Designing a minibinder against ScMYB32

A tryptophan is the most distinctive residue of this site on ScMYB32, a protein from the grass family. It sits in a helix, with a proline-containing loop and another helix bearing phenylalanine and tyrosine close by.

Target sequence: MVRKPIHADAGANGAEANKEKERKGLWSPEEDERLFNQISYHGVSTWSSVAQLAGLRRSGKSCRLRWMNYLRPDLKKEPISKREEETIIYLQKSLGNRWSTIAARMPGRTDNEIKNYWNSRIRKRLNAAARDSAVEPA

Starting binder, 77 residues: EDKFEVLKETDEYKVILYINEETGNKVILIYFKKEKKVVYFDEGSGRFRRYNPKKKRPEPPPPSKAKKAKKIIKELQ

Folding the sequences together gives this model.
Amino acid sequence: MVRKPIHADAGANGAEANKEKERKGLWSPEEDERLFNQISYHGVSTWSSVAQLAGLRRSGKSCRLRWMNYLRPDLKKEPISKREEETIIYLQKSLGNRWSTIAARMPGRTDNEIKNYWNSRIRKRLNAAARDSAVEPA
Amino acid sequence: EDKFEVLKETDEYKVILYINEETGNKVILIYFKKEKKVVYFDEGSGRFRRYNPKKKRPEPPPPSKAKKAKKIIKELQ
């Protein structure tokens, strides 16, 4: 028995119900390539037009953040170096977890990259220190 | 804010100058229209690159595309 849908007279509510978020998970390789190619061909006039023309199910804001943090061709391609690690540790001691402020002092590195590096690499160092001594992880 | 300037466009390719105004870094993007592939020149490294979405990292372009890109950049000067 197929249930017949009932038409609701809540047209404005229907539009708001369809505002459910676009996919906000990890960007796939296909999405990254579409965005990179779209920007490389047209540049950017507005980020909403970039998303639309690239055929992405992402907001303009999401496209901008993906470009700025991961796809920009001027981002450094190498892993964070030992010298850069020393800079992050020094700046984190001085500034705390203000990753955007720290990133402003490290050209070519984003706050997301620095934060991720801190969380993944510093945890390793704290885990190694805990094995070698009774120092608790921070 | 990021800035994009069209430097040249032919039937075969389009060249865009990308400028990061916060750092002053400049990158020349070359879109090859038939293949729908991008090769860019990273002025900081002095190397031609392409974005490989499967590896999520830049890599060297094929030698034939690198030759074309080098020629295109020489013609802009």

All structures and binding changes here come from computational prediction, and none is measured at the bench. The binder lays four strands against the target's W67, the helical stretch from P29 to H42, and the loop around P73. Each step mutates the best binder so far, called the reference.

Step 1. L to F at position 29 leaves predicted binding unchanged. This third-strand leucine touches target S40 and P73, and the ring also reaches F36 and W67. However, binder F4 loses W67 and binder Y18 loses R72 and P73, which may cancel the gain.

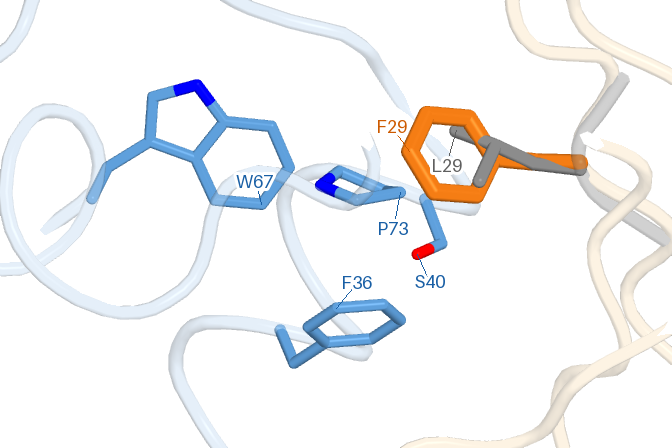
L to F at position 29 beside target F36, S40, W67 and P73, with the old side chain gray, the new one orange and the target blue. Here and below, any dashes link polar atoms that lie close in one sampled model; a bond that most other predictions lack is treated as absent in the text.

Step 2. V to P at position 27, with K to L at position 36, ranks worse. Binder V27 rests against target P73 and D74, and the backbone of binder K36 hydrogen-bonds to target N37. The mutant cannot be placed reliably. Proline may disrupt the strand, though neither mutation is tested alone.

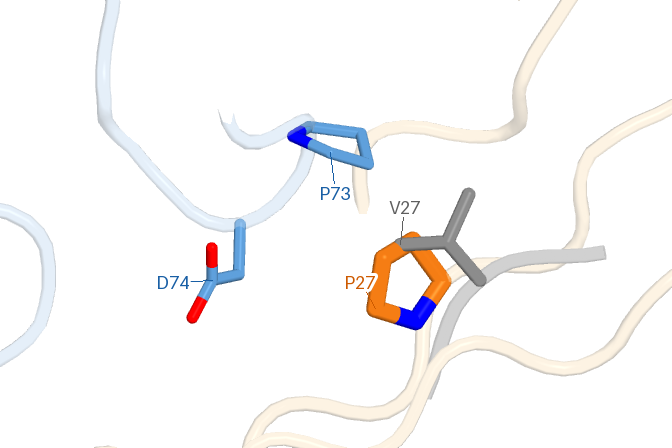
V to P at position 27, near target P73 and D74.

Step 3. F to I at position 4, with K to G at position 37, is expected to hurt. The first removes a ring lying against target I39, G43, V44 and W67, and the second removes a salt bridge to target E33. Either loss could matter, and the resulting placement is uncertain.

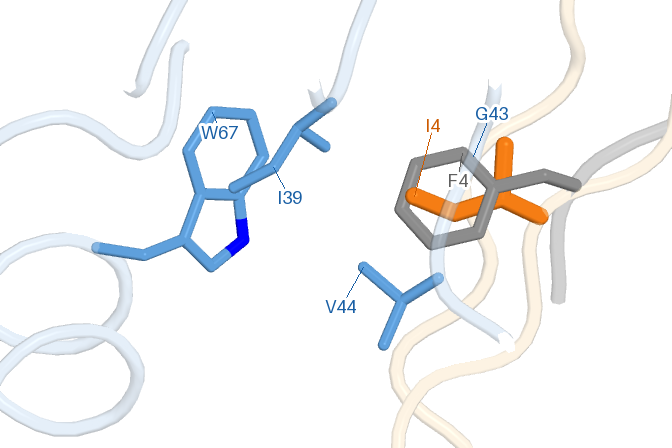
F to I at position 4, near target I39, G43, V44 and W67.

Step 4. N to Y at position 20, with L to F at position 29, ranks about level. Tyrosine trades a hydrogen bond to target D74 for packing against R72 and D74. Binder F29 again reaches target F36 and W67, while binder D2 and F4 lose W67, so contacts seem mostly redistributed.

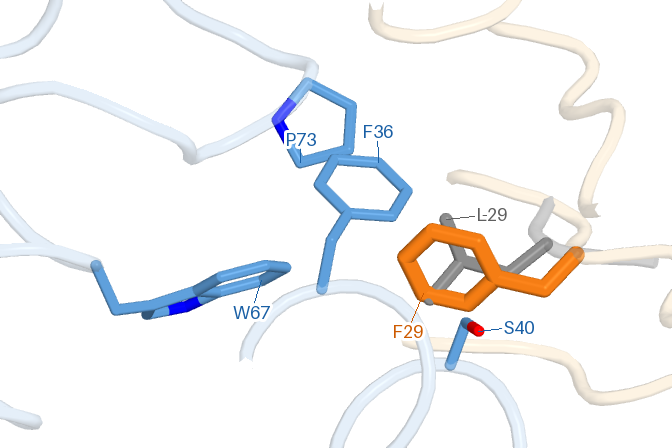
L to F at position 29, among target F36, S40, W67 and P73.

Step 5. K to A at position 56 makes no appreciable difference to the prediction. The loop lysine sits near the like charge of target R66, whereas alanine only grazes target K77. Any repulsion is probably minor.

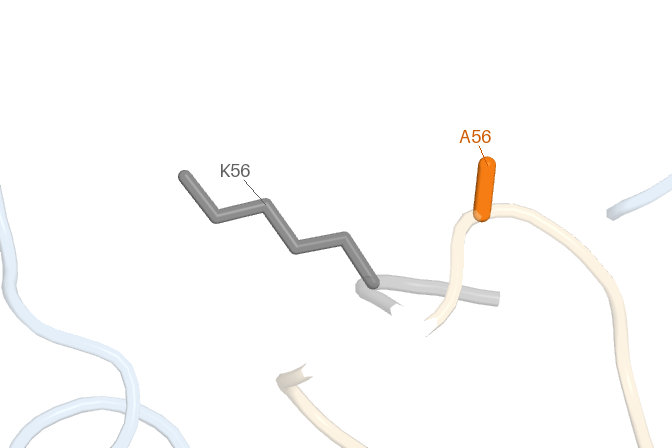
K to A at position 56, with the old binder laid onto the new pose and no target residue close enough to draw.

Step 6. N to H at position 20, with V to P at position 27, comes out behind in the prediction. Both original residues contact target D74, and the mutant has no dependable binding mode. Proline is the suspect shared with step 2, plausibly because it lacks the backbone NH used in strand pairing.

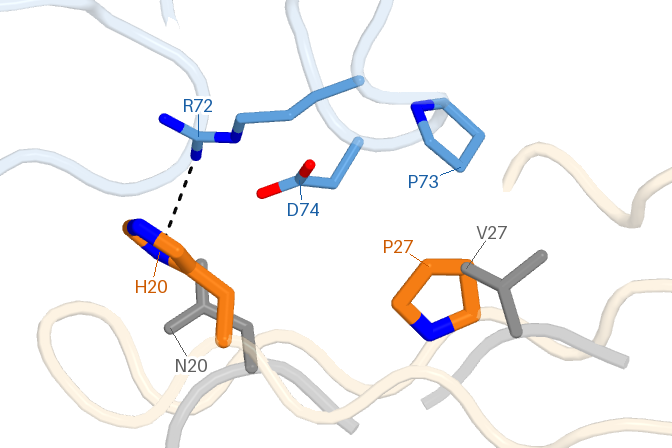
N to H at position 20 and V to P at position 27, near target R72, P73 and D74.

Step 7. With Y to I at position 18 and N to A at position 25, predicted binding holds steady. Isoleucine keeps target W67 but gives up R72 and P73, and alanine scarcely reaches D74. Binder N20 loses its hydrogen bond to D74, but a new salt bridge from binder D2 to target R72 may compensate.

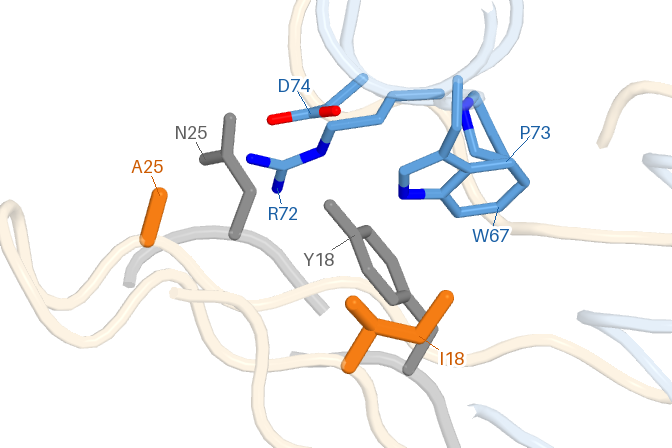
Y to I at position 18 and N to A at position 25, near target W67, R72, P73 and D74.

Step 8. I to Y at position 16, with V to S at position 38, is expected to give a weaker binder. Binder I16 meets target Y41 and H42, while binder V38 meets target F36, N37 and S40. No trustworthy complex emerges; crowding by tyrosine or lost nonpolar packing could be responsible.

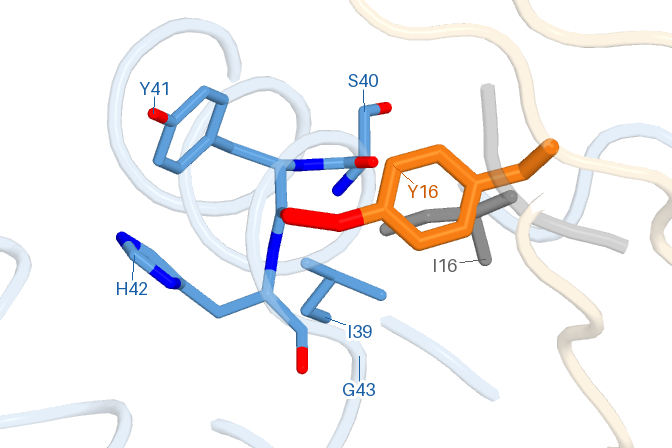
I to Y at position 16, beside target I39 through G43.

Step 9. Y to F at position 51 ranks better and becomes the reference. This loop residue loses its hydrogen bond to target D32, but its ring still lies against D32, F36 and L71 and now touches E33. The ring therefore seems more important than the hydroxyl.

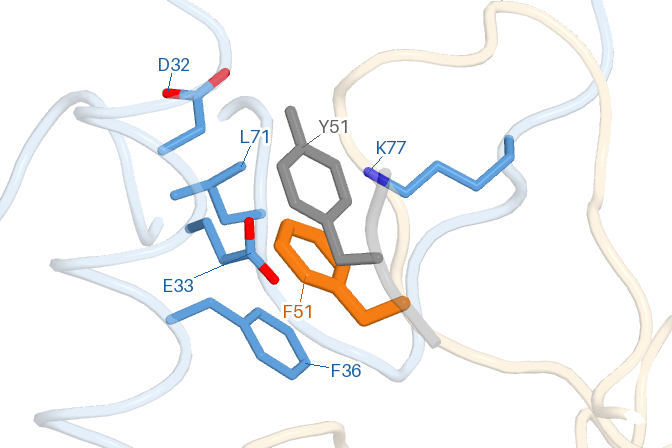
Y to F at position 51, near target D32, E33, F36 and L71.

Step 10. F to Y at position 4, with I to L at position 16, improves predicted binding, and both are carried forward. The ring keeps target I39 and G43 and exchanges W67 for V44. Position 16, touching target S40 and Y41 in the reference, retains only S40. Binder D2 and Y18 also lose W67, so the contacts do not readily explain the gain.

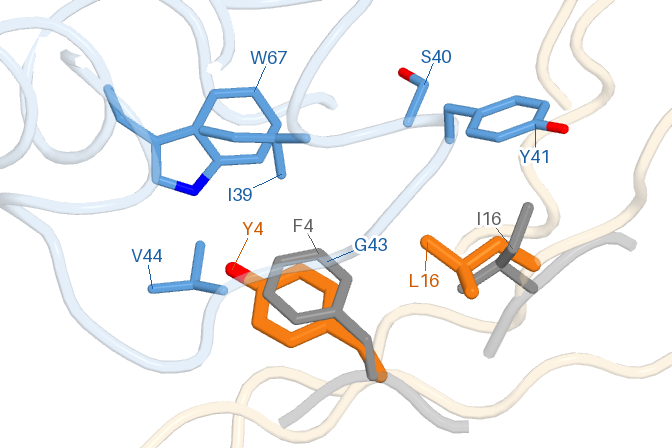
F to Y at position 4 and I to L at position 16, near target I39, S40, Y41, V44 and W67.

Step 11. Y to M at position 18, with L to F at position 29, comes out ahead in the prediction and is the new reference. Methionine leaves target P73 and D74 for W67. Binder F29 adds W67 to its contacts with target F36, S40 and P73, and binder D2 gains a salt bridge to R72. Since F29 was neutral earlier, flexible methionine may be accommodating it, but the credit cannot be divided.

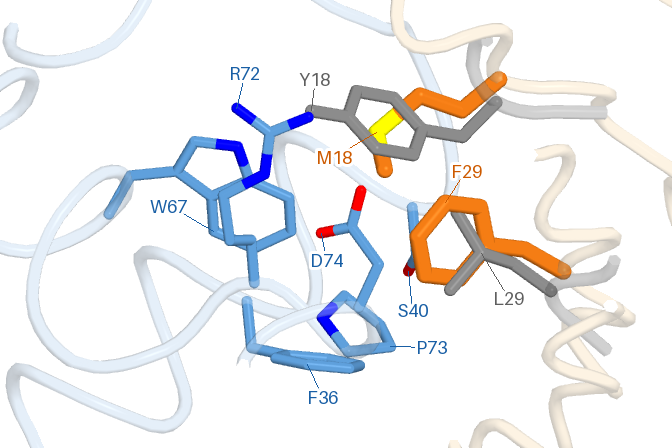
L to F at position 29 and Y to M at position 18, around target F36, W67 and P73.

Step 12. Y to R at position 4 reduces predicted binding. Arginine hydrogen-bonds to the target backbone at H42 and V44, but gives up packing against I39 and V44, and binder M18 moves from W67 to I39. Polar bonds appear a poor substitute for a ring on this nonpolar patch.

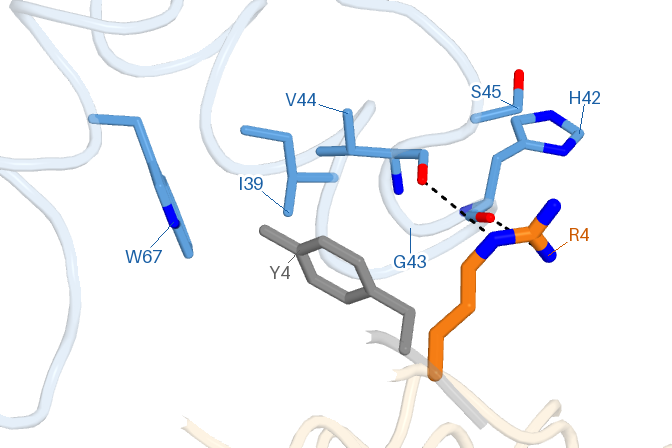
Y to R at position 4, near target I39, H42, G43, V44 and W67.

Step 13. F to Y at position 51 ranks about the same, so phenylalanine stays. Tyrosine keeps target F36 and L71 but loses D32 and E33. Reversing step 9 has no clear cost here, suggesting that the preference depends on the surrounding sequence.

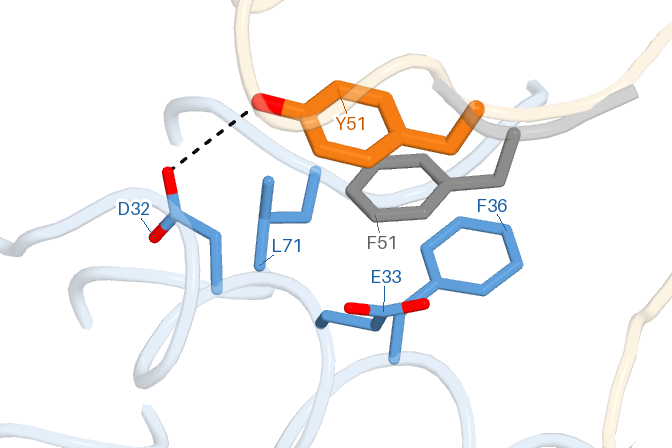
F to Y at position 51, near target D32, E33, F36 and L71.

Step 14. V to D at position 27 ranks far worse. Aspartate still touches target P73 but brings a negative charge close to D74. The binder shifts and its D2 loses the salt bridge to target R72, with charge repulsion the likely cause.

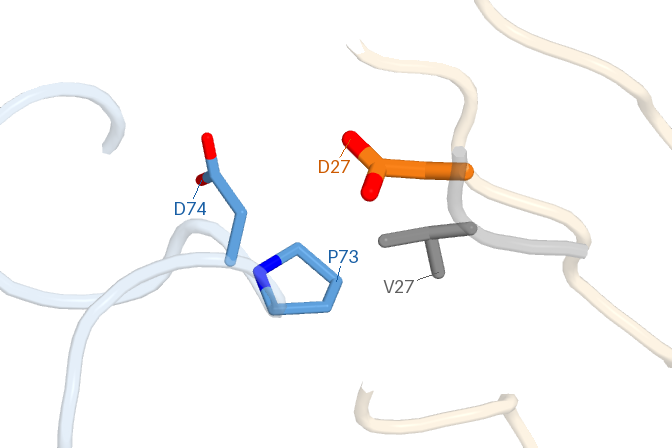
V to D at position 27, beside target P73 and D74.

Step 15. L to V at position 16, with F to G at position 29, is expected to give a much weaker binder. Valine hardly reaches target S40, and glycine keeps none of the ring's contacts with F36, S40, W67 and P73. Binder Y4 also leaves target I39 and V44. New hydrogen bonds form, but probably cannot offset a hollowed interface.

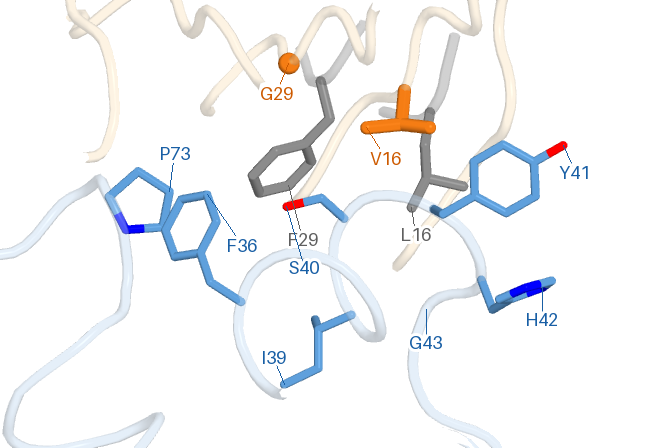
F to G at position 29 and L to V at position 16, near target F36, S40 and P73.

Step 16. D to N at position 42 leaves the ranking essentially unchanged. The aspartate only brushes target P73 and D74, while asparagine hydrogen-bonds to the P73 backbone. This apparently peripheral bond adds little.

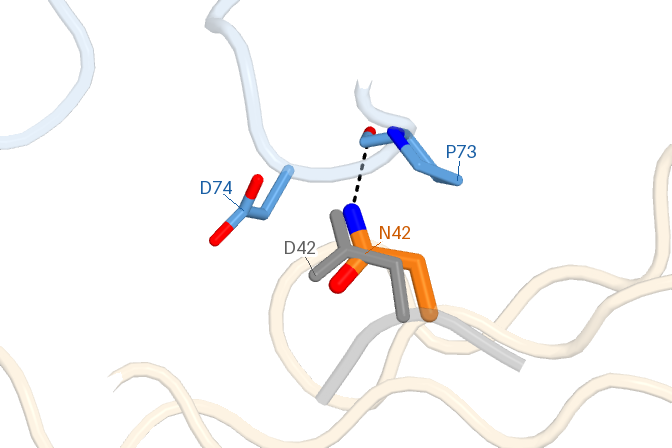
D to N at position 42, beside target P73 and D74.

Step 17. Y to F at position 4, with D to L at position 42, is expected neither to help nor to hurt. Phenylalanine retains target I39, G43 and V44, suggesting the hydroxyl is dispensable, and leucine settles against target D74 without evident benefit.

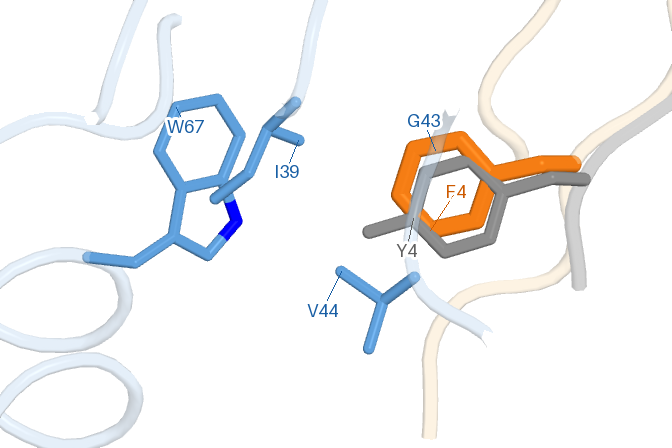
Y to F at position 4, near target I39, G43, V44 and W67.

The best design is the reference from step 11, carrying Y4, L16, M18, F29 and F51. It ranks far better than the start, and its interface is predicted with confidence.

Final sequence: EDKYEVLKETDEYKVLLMINEETGNKVIFIYFKKEKKVVYFDEGSGRFRRFNPKKKRPEPPPPSKAKKAKKIIKELQ

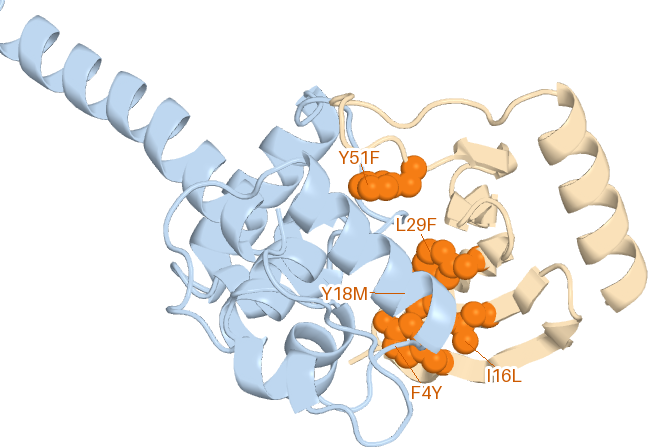
The final complex, with the target pale blue, the binder pale orange and side chains that differ from the start as orange spheres.

For this target, the predictions favor a nonpolar center flanked by aromatic rings. Binder position 29 suits a large hydrophobic side chain among target F36, S40, W67 and P73, best seen as phenylalanine alongside M18 and L16. Position 4 takes tyrosine or phenylalanine over target I39, G43 and V44, and position 51 takes either ring against F36 and L71, with a possible edge for phenylalanine. Valines at 27 and 38 cover target P73 and F36, respectively. Binder D2 and K37 form salt bridges with target R72 and E33, though neither is tested alone, while positions 42 and 56 seem tolerant.

The predictions argue against aspartate at position 27, beside target D74, and against arginine at position 4. From paired mutations, they also caution against proline at 27, shrinking 16 and 29 together, and trading nonpolar packing for extra hydrogen bonds.